Substitutions in an antibody Fv modelled against a BppU N-terminal domain-containing protein

An aspartate in an acidic loop lay at the centre of the modelled binding site on the target, a BppU N-terminal domain-containing protein from Megasphaera elsdenii. Further carboxylates and tyrosine-bearing strands completed the site. All structures and binding outcomes described here were predicted, and none was measured.

Target sequence: MAKIKQTTPTHDFVVPQGEDFIFQLKLYTGDNTGKQPLNITGYQFRCEVREEAGDDSPAMTADCHIVNNVSGIVEIHFKADDSDTLELDGTYYGELSQYTYDVFEVDSDGLEKRILCGYLYVSPSVSNR

Starting Fv: VH: QVQLVQSGAELKKPGSSVKVSCKASGYTFTGHSMNWVKQAPGQGLEWIGRIRPRSGRTHYNQDFKDKATLTVDKSTNTAYMELSSLRSEDTAVYYCARSKGVTIQDWGQGTLVTVSS VL: DIQMTQSPSTLSASVGDRVTITCKASENIDLFLSWYQQKPGKAPKLLIYGADKLETGVPSRFSGSGSGTDFTLTISSLQPDDFATYYCGQSIFPPATFGQGTKVEVK

Predicted starting complex, target first:
Amino acid sequence: MAKIKQTTPTHDFVVPQGEDFIFQLKLYTGDNTGKQPLNITGYQFRCEVREEAGDDSPAMTADCHIVNNVSGIVEIHFKADDSDTLELDGTYYGELSQYTYDVFEVDSDGLEKRILCGYLYVSPSVSNR
Amino acid sequence: QVQLVQSGAELKKPGSSVKVSCKASGYTFTGHSMNWVKQAPGQGLEWIGRIRPRSGRTHYNQDFKDKATLTVDKSTNTAYMELSSLRSEDTAVYYCARSKGVTIQDWGQGTLVTVSS
Amino acid sequence: DIQMTQSPSTLSASVGDRVTITCKASENIDLFLSWYQQKPGKAPKLLIYGADKLETGVPSRFSGSGSGTDFTLTISSLQPDDFATYYCGQSIFPPATFGQGTKVEVK
Repeated sequence: MAKIKQTTPTHDFVVPQGEDFIFQLKLYTGDNTGKQPLNITGYQFRCEVREEAGDDSPAMTADCHIVNNVSGIVEIHFKADDSDTLELDGTYYGELSQYTYDVFEVDSDGLEKRILCGYLYVSPSVSNR
Repeated sequence: QVQLVQSGAELKKPGSSVKVSCKASGYTFTGHSMNWVKQAPGQGLEWIGRIRPRSGRTHYNQDFKDKATLTVDKSTNTAYMELSSLRSEDTAVYYCARSKGVTIQDWGQGTLVTVSS
Repeated sequence: DIQMTQSPSTLSASVGDRVTITCKASENIDLFLSWYQQKPGKAPKLLIYGADKLETGVPSRFSGSGSGTDFTLTISSLQPDDFATYYCGQSIFPPATFGQGTKVEVK
């Protein structure tokens, strides 16, 4: 039987521990030749970060808010105070600690779709927090 | 100078248990995961699991989930691995090894555990 | 689980030879591959991390290359101290896994 491949786009981030890290997603309908900005009015978004995908609870949850519903723009925010609580495998900024994350959209009918996943590599910070 | 000093060799009977210690020095103990690795005689390296010392959170290789228990004592900078229900195939050298970022980097000298009747 | 496959299993070489050992990961591990040296009765010693970064104190005749699934350890001019067993390993995607080893022995 052929193996089903996961099709969610992937992207990995490197973030300093204790820094507010913010990025935006712009969502579209269709393919490259016919795609339009997705109207995300009434949508909700969820982004959880875990040590391993199978863990019972997230190590942290990112804030997600819609910046522009007609243009399909949502902002994901890994808060400084939340990342400051993460346990790391290093004390020097080049000693990255791996976490896993995904972003789910919940459309206006309550249907959920994973729209992004990947790894969150956390870099230790020198400055006191 | 990172040092990981393990407890001495153990000779055990089948069905018993053993607790191997790994005393760490030369770095911030709570800032790095501690890994445990098995090497059976003449064989390669097999990861058992790791423990994050600050929280005590553990992640195990599924093959060792019912065999090994990892703990730490933060007051003595010591990691422990307990092997239960020992069998002859548990005869191996067991290493503790410190993570440095995503790399398993510094290794203890190893502890030979021999299981025989 | 990510399988790590080394080639060759055993390699006979002379002092001064250029030695190449390969490691293939069953899944993409980006640059997150380490090389270890182990001598009989001793713990493994980290040589290379991040595919191509030389650990402190390791002689410059050791080098690593590769990314994704295919990686290479090269010893540019084999020295008597280099007869040992070499392992590749990844520890970024649990469970951490190692290659089966390559024994480099005297020809």

Residues were numbered sequentially along each chain, without an antibody numbering scheme. Initially, the heavy-chain loops engaged the target's acidic loops, while the light chain rested mainly against target Gln98, Tyr119 and Tyr121.

The first step put leucine in place of heavy-chain Arg54 and aspartate in place of heavy-chain Val102. The arginine had hydrogen-bonded to target Thr85, Leu86 and Glu87, and the valine had paired backbones with target Leu96. The variant was expected to reduce affinity sharply and could not be placed reliably on the target. Removing a positive charge while adding a negative one probably suited this acidic surface poorly.

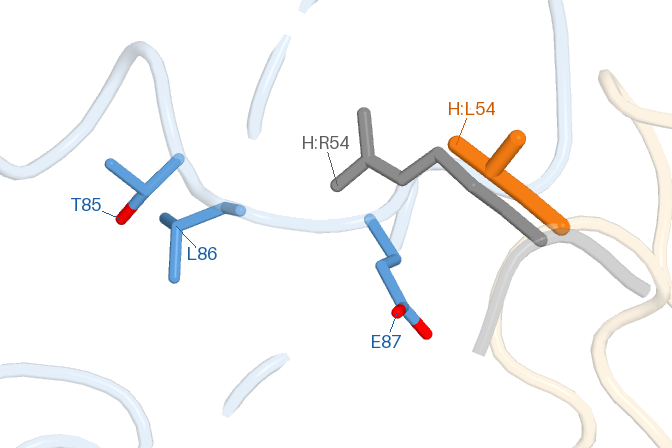
Leucine (new, orange) in place of heavy-chain Arg54 (old, gray), with target Thr85, Leu86 and Glu87 (blue). These views use one predicted model apiece and draw its polar contacts as dashes; the text goes by what most predictions agree on, which may be fewer bonds.

Next came alanine in place of heavy-chain Pro53, which had grazed target Glu87, and isoleucine in place of light-chain Phe32, which had rested on target Tyr121. A large reduction in affinity was expected, and no dependable binding geometry emerged. The loss of proline's rigidity or of aromatic packing could have been responsible.

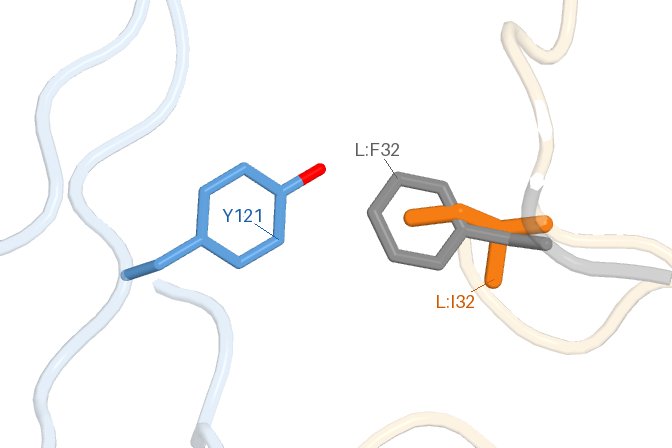
Isoleucine in place of light-chain Phe32, with target Tyr121.

The third step revisited those contacts, with phenylalanine in place of heavy-chain Pro53 and tyrosine in place of light-chain Phe32. This was expected to reduce affinity greatly, again leaving the complex uncertain. Because an aromatic ring remained in the light chain, the missing proline was a plausible common cause, although tyrosine's hydroxyl might also have interfered.

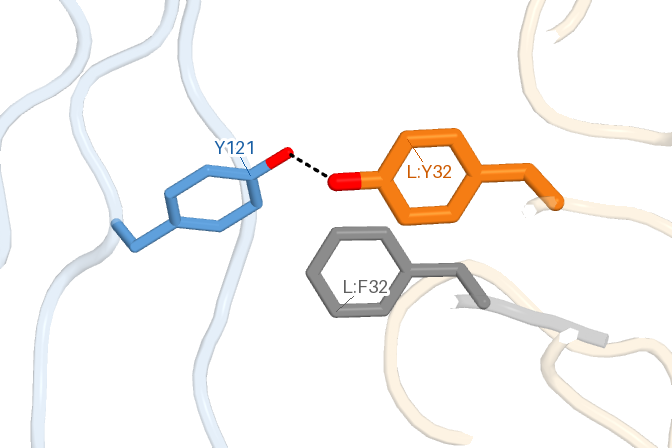
Tyrosine in place of light-chain Phe32, with target Tyr121.

Methionine in place of heavy-chain Gly31 was then paired with leucine in place of light-chain Ile92. The glycine had bonded to the backbone of target Gly90, and the isoleucine had contacted target Gln98 and Tyr121. Reduced affinity was expected. Methionine kept the backbone bond and reached target Thr91, while leucine made backbone bonds to both of isoleucine's partners. However, the salt bridges from heavy-chain Arg50 to target Glu52 and heavy-chain Arg57 to target Glu51 disappeared, perhaps outweighing those gains.

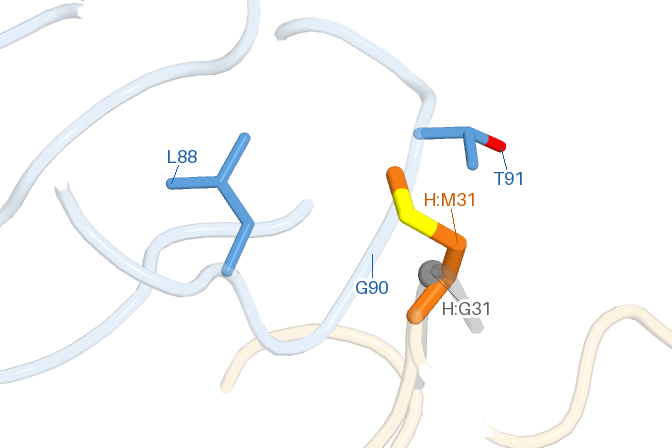
Methionine in place of heavy-chain Gly31, with target Leu88, Gly90 and Thr91.

The fifth step introduced tyrosine in place of both heavy-chain Arg52 and light-chain Phe93. The arginine had formed salt bridges with target Glu51 and Asp89 and a hydrogen bond with target Tyr99; the phenylalanine had lain against target Gln98 and Tyr119. Affinity was expected to fall steeply, and the model settled on no trustworthy arrangement. A neutral ring probably could not replace a cation between carboxylates.

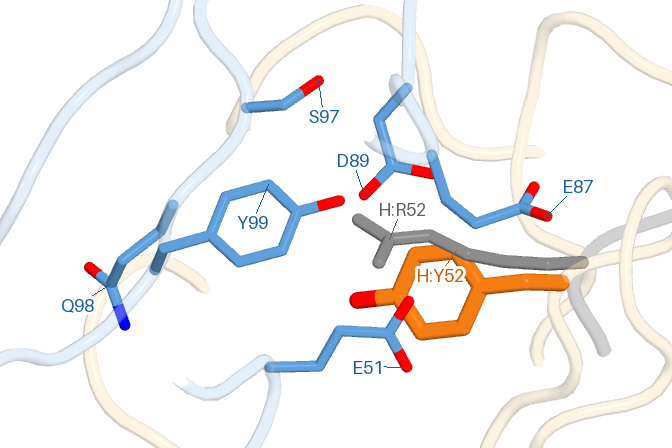
Tyrosine in place of heavy-chain Arg52, with target Glu51, Glu87, Asp89 and Tyr99.

Leucine in place of the same bridging heavy-chain Arg52 followed, with aspartate in place of heavy-chain Ser55, a hydrogen-bond partner of target Glu87. The pair was expected to reduce affinity severely. No reliable complex was obtained, but lost salt bridges and repulsion between the new aspartate and target Glu87 were both plausible causes.

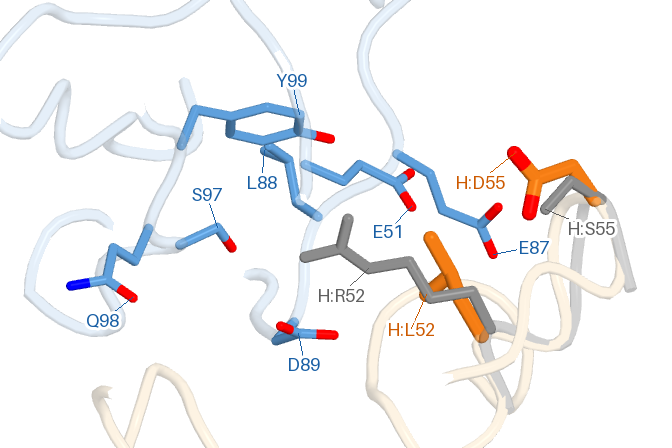
Leucine in place of heavy-chain Arg52 and aspartate in place of heavy-chain Ser55, overlaid on the earlier pose, with target Glu51, Glu87 and Asp89.

The seventh step put histidine in place of heavy-chain Lys100, which had formed a salt bridge with target Glu95, and tyrosine in place of heavy-chain Gly101, which had paired backbones with target Asp89. Much lower affinity was expected. Histidine offered target Glu95 only a hydrogen bond. Tyrosine kept the backbone pairing, but heavy-chain Gly31 and His32 lost contacts with target Gly90, suggesting that its bulk disturbed the fit around that loop.

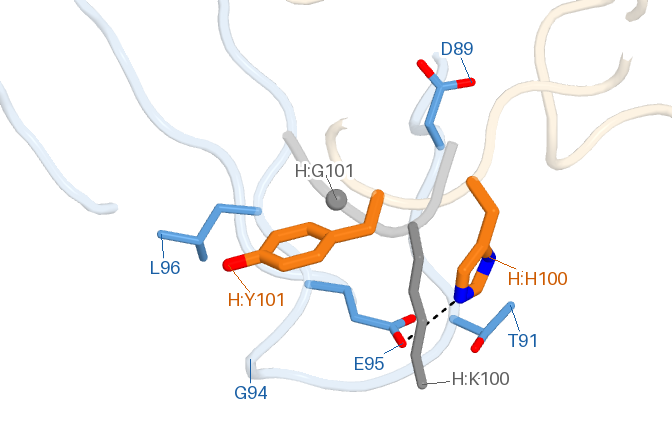
Histidine in place of heavy-chain Lys100 and tyrosine in place of heavy-chain Gly101, with target Asp89 and Glu95.

Valine in place of heavy-chain Ser33 and lysine in place of heavy-chain Arg52 then altered a hydrogen-bond partner and a salt-bridge partner of target Asp89, respectively. Together they were expected to reduce affinity greatly. Lysine preserved the salt bridges but lost the bond to target Tyr99, while valine touched target Asp89 without hydrogen bonding. A branched, nonpolar group beside the carboxylate may have been costly, as may the loss of arginine's broader bonding capacity.

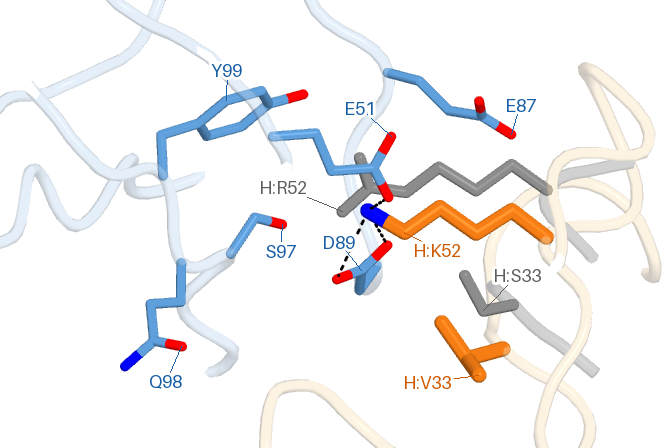
Lysine in place of heavy-chain Arg52 and valine in place of heavy-chain Ser33, with target Glu51, Asp89 and Tyr99.

The ninth step, still made on the starting Fv, put glycine in place of heavy-chain Ser33, beside target Asp89, and valine in place of light-chain Ile92, against target Gln98 and Tyr121. This variant was expected to enhance affinity and became the running best. Glycine retained only the backbone bond to target Asp89, valine retained only packing against target Gln98, and some salt bridges elsewhere lapsed. The contacts did not explain the gain, though smaller side chains might have eased crowding.

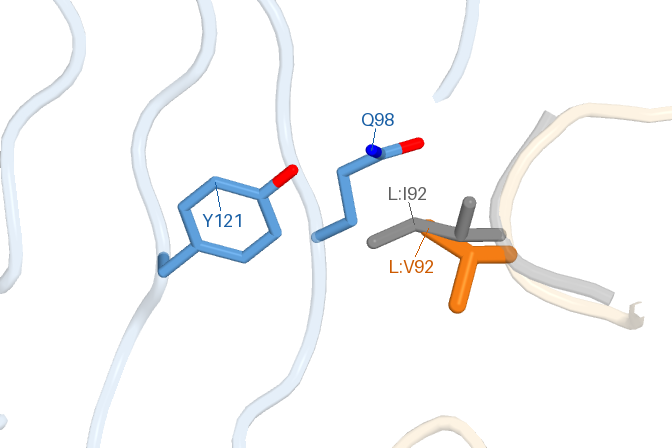
Valine in place of light-chain Ile92, with target Gln98 and Tyr121.

To that design were added asparagine in place of heavy-chain Arg57 and arginine in place of heavy-chain Lys100. The old residues had formed salt bridges with target Glu51 and Glu95, respectively. Enhanced affinity was expected, and both substitutions were carried forward. Asparagine hydrogen-bonded to target Glu51, the new arginine lay against target Glu95 without a salt bridge, and heavy-chain Arg52 gained packing against target Tyr99. Apparently, not every target carboxylate needed a charged partner.

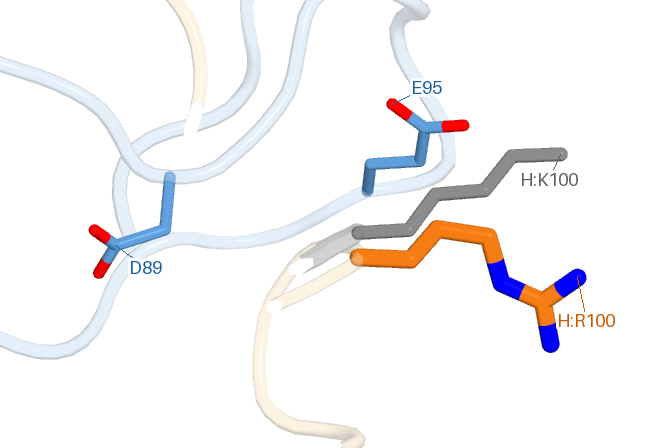
Arginine in place of heavy-chain Lys100, with target Asp89 and Glu95.

The eleventh step combined threonine in place of heavy-chain Ser55, which had bonded to target Glu87, with isoleucine in place of light-chain Phe93, which had touched target Tyr119. It was expected to reduce affinity sharply. Both contacts survived, but heavy-chain His59 lost contacts with target Glu51 and Asp55, as did light-chain Pro94 with target Glu52. Branching close to the backbone, common to both new residues, may have displaced their neighbours.

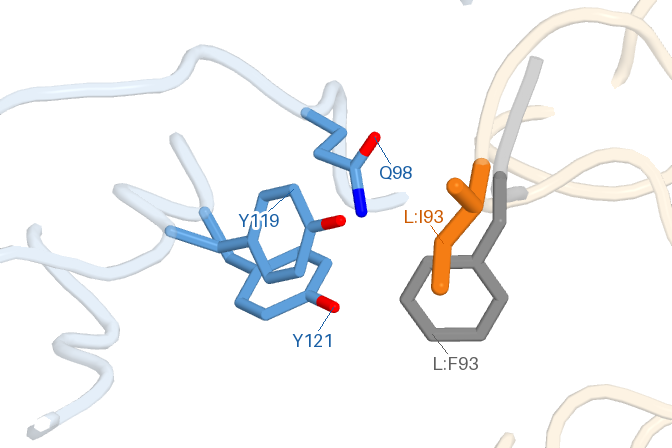
Isoleucine in place of light-chain Phe93, with target Gln98, Tyr119 and Tyr121.

Tyrosine in place of heavy-chain Pro53, at the edge of target Glu87, was next tried with isoleucine in place of heavy-chain Val102, the backbone partner of target Leu96. Predicted affinity fell far below that of the running best. The backbone pairing persisted and tyrosine gained a backbone bond to target Glu87, so the contacts offered no explanation. A role for proline in shaping its loop remained plausible.

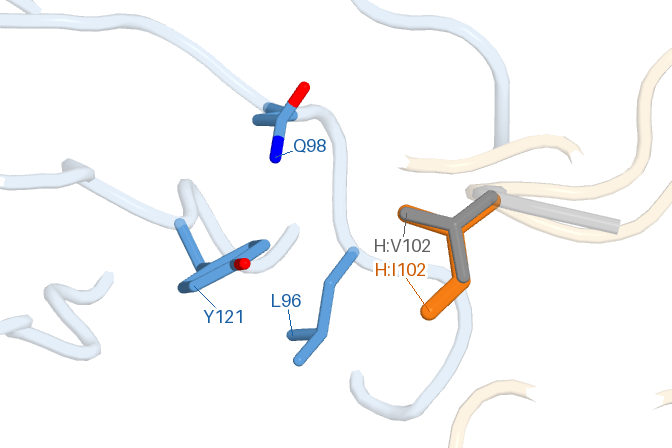
Isoleucine in place of heavy-chain Val102, with target Leu96, Gln98 and Tyr121.

The thirteenth step put arginine in place of heavy-chain Ile104 and proline in place of light-chain Ala96, neither of which had consistently touched the target. The pair was expected to enhance affinity and joined the running best. Arginine only brushed target Tyr92, and proline made no lasting contact. Elsewhere, heavy-chain His32 moved its hydrogen bond from target Asp89 to Thr91, and heavy-chain Val102 gained packing against target Gln98. The benefit was probably indirect, through added positive charge or a stiffer light-chain loop.

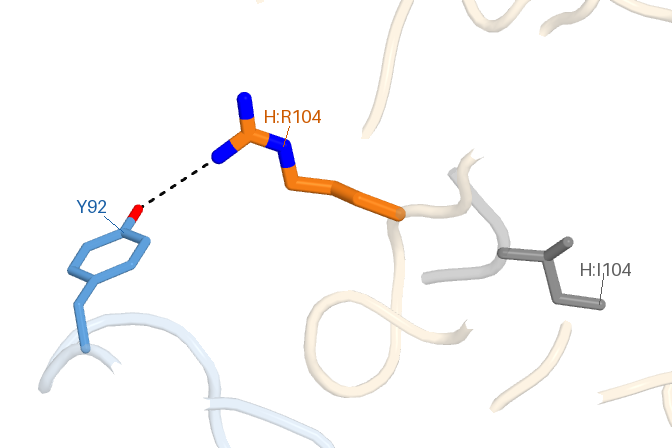
Arginine in place of heavy-chain Ile104, with target Tyr92 and the earlier binder overlaid on the new pose.

Arginine in place of heavy-chain Asn57, which had bonded to target Glu51, then accompanied methionine in place of light-chain Phe93, which had rested on target Tyr119. Affinity was expected to remain essentially unchanged, and the running best was retained. Arginine restored the salt bridge to target Glu51, whereas methionine scarcely reached target Tyr119. The effects may have cancelled, or both may have been small.

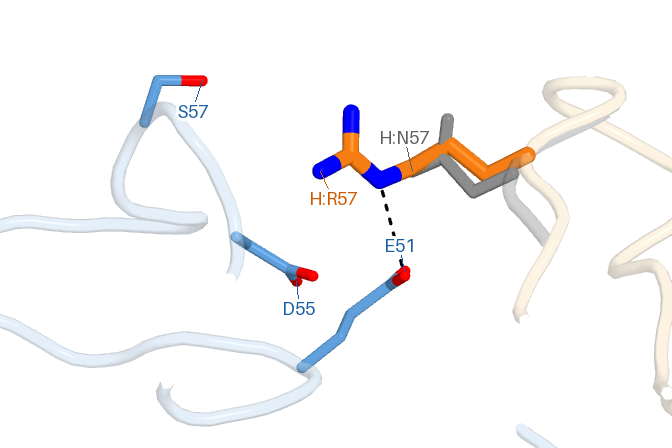
Arginine in place of heavy-chain Asn57, with target Glu51, Asp55 and Ser57.

The fifteenth step put serine in place of heavy-chain Gly33, whose backbone had bonded to target Asp89, and leucine in place of heavy-chain Arg100, by then only skimming target Asp89 and Glu95. The combination was expected to reduce affinity. Serine regained its side-chain bond to target Asp89 and leucine remained peripheral, but heavy-chain His32 lost its bond to target Thr91. Renewed crowding or the lost positive charge could have accounted for the decline.

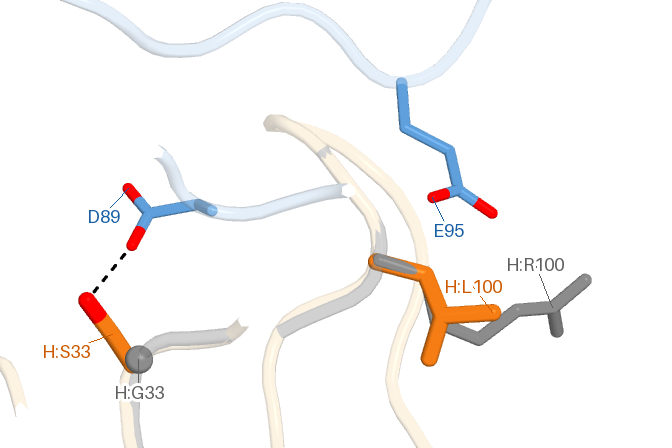
Serine in place of heavy-chain Gly33 and leucine in place of heavy-chain Arg100, with target Asp89 and Glu95.

Threonine in place of heavy-chain Gly33, beside target Asp89, was then combined with leucine in place of light-chain Pro94, which had leaned on target Glu52. A large reduction in affinity was expected. Threonine added a hydrogen bond to target Asp89 and leucine kept the proline's contact, but heavy-chain His32 lost its bond to target Thr91 and heavy-chain Arg50 its salt bridge to target Glu52, which had re-formed in the running best. Extra bulk or a looser light-chain loop may have shifted the interface.

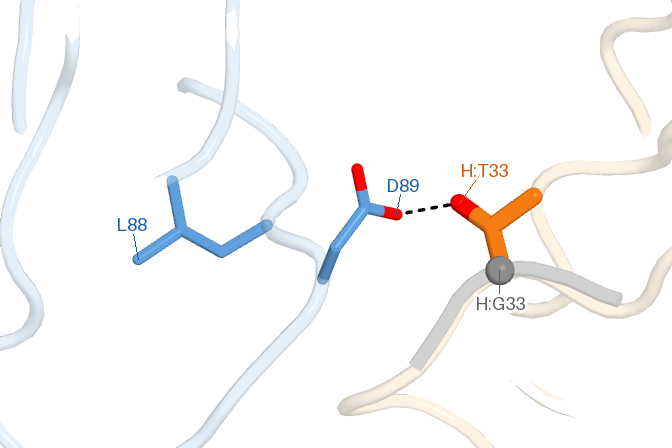
Threonine in place of heavy-chain Gly33, with target Leu88 and Asp89.

The best design overall came from the thirteenth step and was expected to have far higher affinity than the starting Fv. Its new residues were heavy-chain Gly33, Asn57, Arg100 and Arg104 and light-chain Val92 and Pro96, and its interface was predicted with confidence.

Final Fv: VH: QVQLVQSGAELKKPGSSVKVSCKASGYTFTGHGMNWVKQAPGQGLEWIGRIRPRSGNTHYNQDFKDKATLTVDKSTNTAYMELSSLRSEDTAVYYCARSRGVTRQDWGQGTLVTVSS VL: DIQMTQSPSTLSASVGDRVTITCKASENIDLFLSWYQQKPGKAPKLLIYGADKLETGVPSRFSGSGSGTDFTLTISSLQPDDFATYYCGQSVFPPPTFGQGTKVEVK

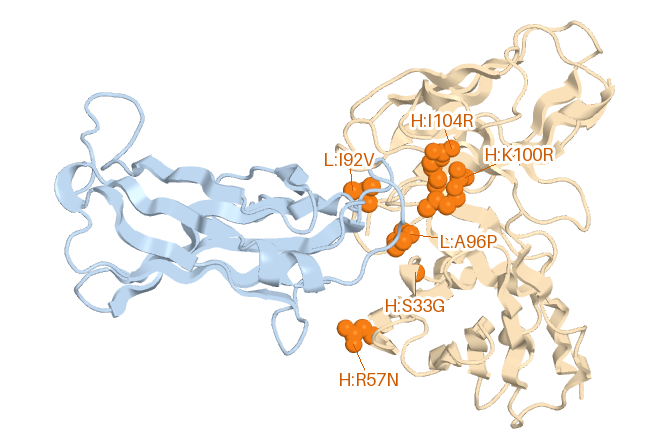
The final complex, with the target pale blue, the binder pale orange and side chains differing from the start as orange spheres.

Because substitutions always came in pairs, preferences at single positions remained inferences. The predictions favored a binder that held target Asp89, Gly90 and Leu96 through the backbones of compact residues: heavy-chain Gly31, Gly33, Gly101 and Val102. They also favored heavy-chain Arg52 between target Glu51 and Asp89, followed by Pro53 and by Arg54 and Ser55 against target Glu87. Heavy-chain Arg50 and His59 met further carboxylates, and heavy-chain position 57 appeared to accept asparagine or arginine. Arginine seemed to suit heavy-chain positions 100 and 104 despite little direct contact.

In the light chain, the favored pattern was Phe32, a small Val92 beside target Gln98, phenylalanine or possibly methionine at position 93, and prolines at 94 and 96. The predictions argued against adding acidic residues at the interface, replacing heavy-chain Arg52 or Pro53, or crowding target Asp89, even when a larger side chain offered an extra hydrogen bond.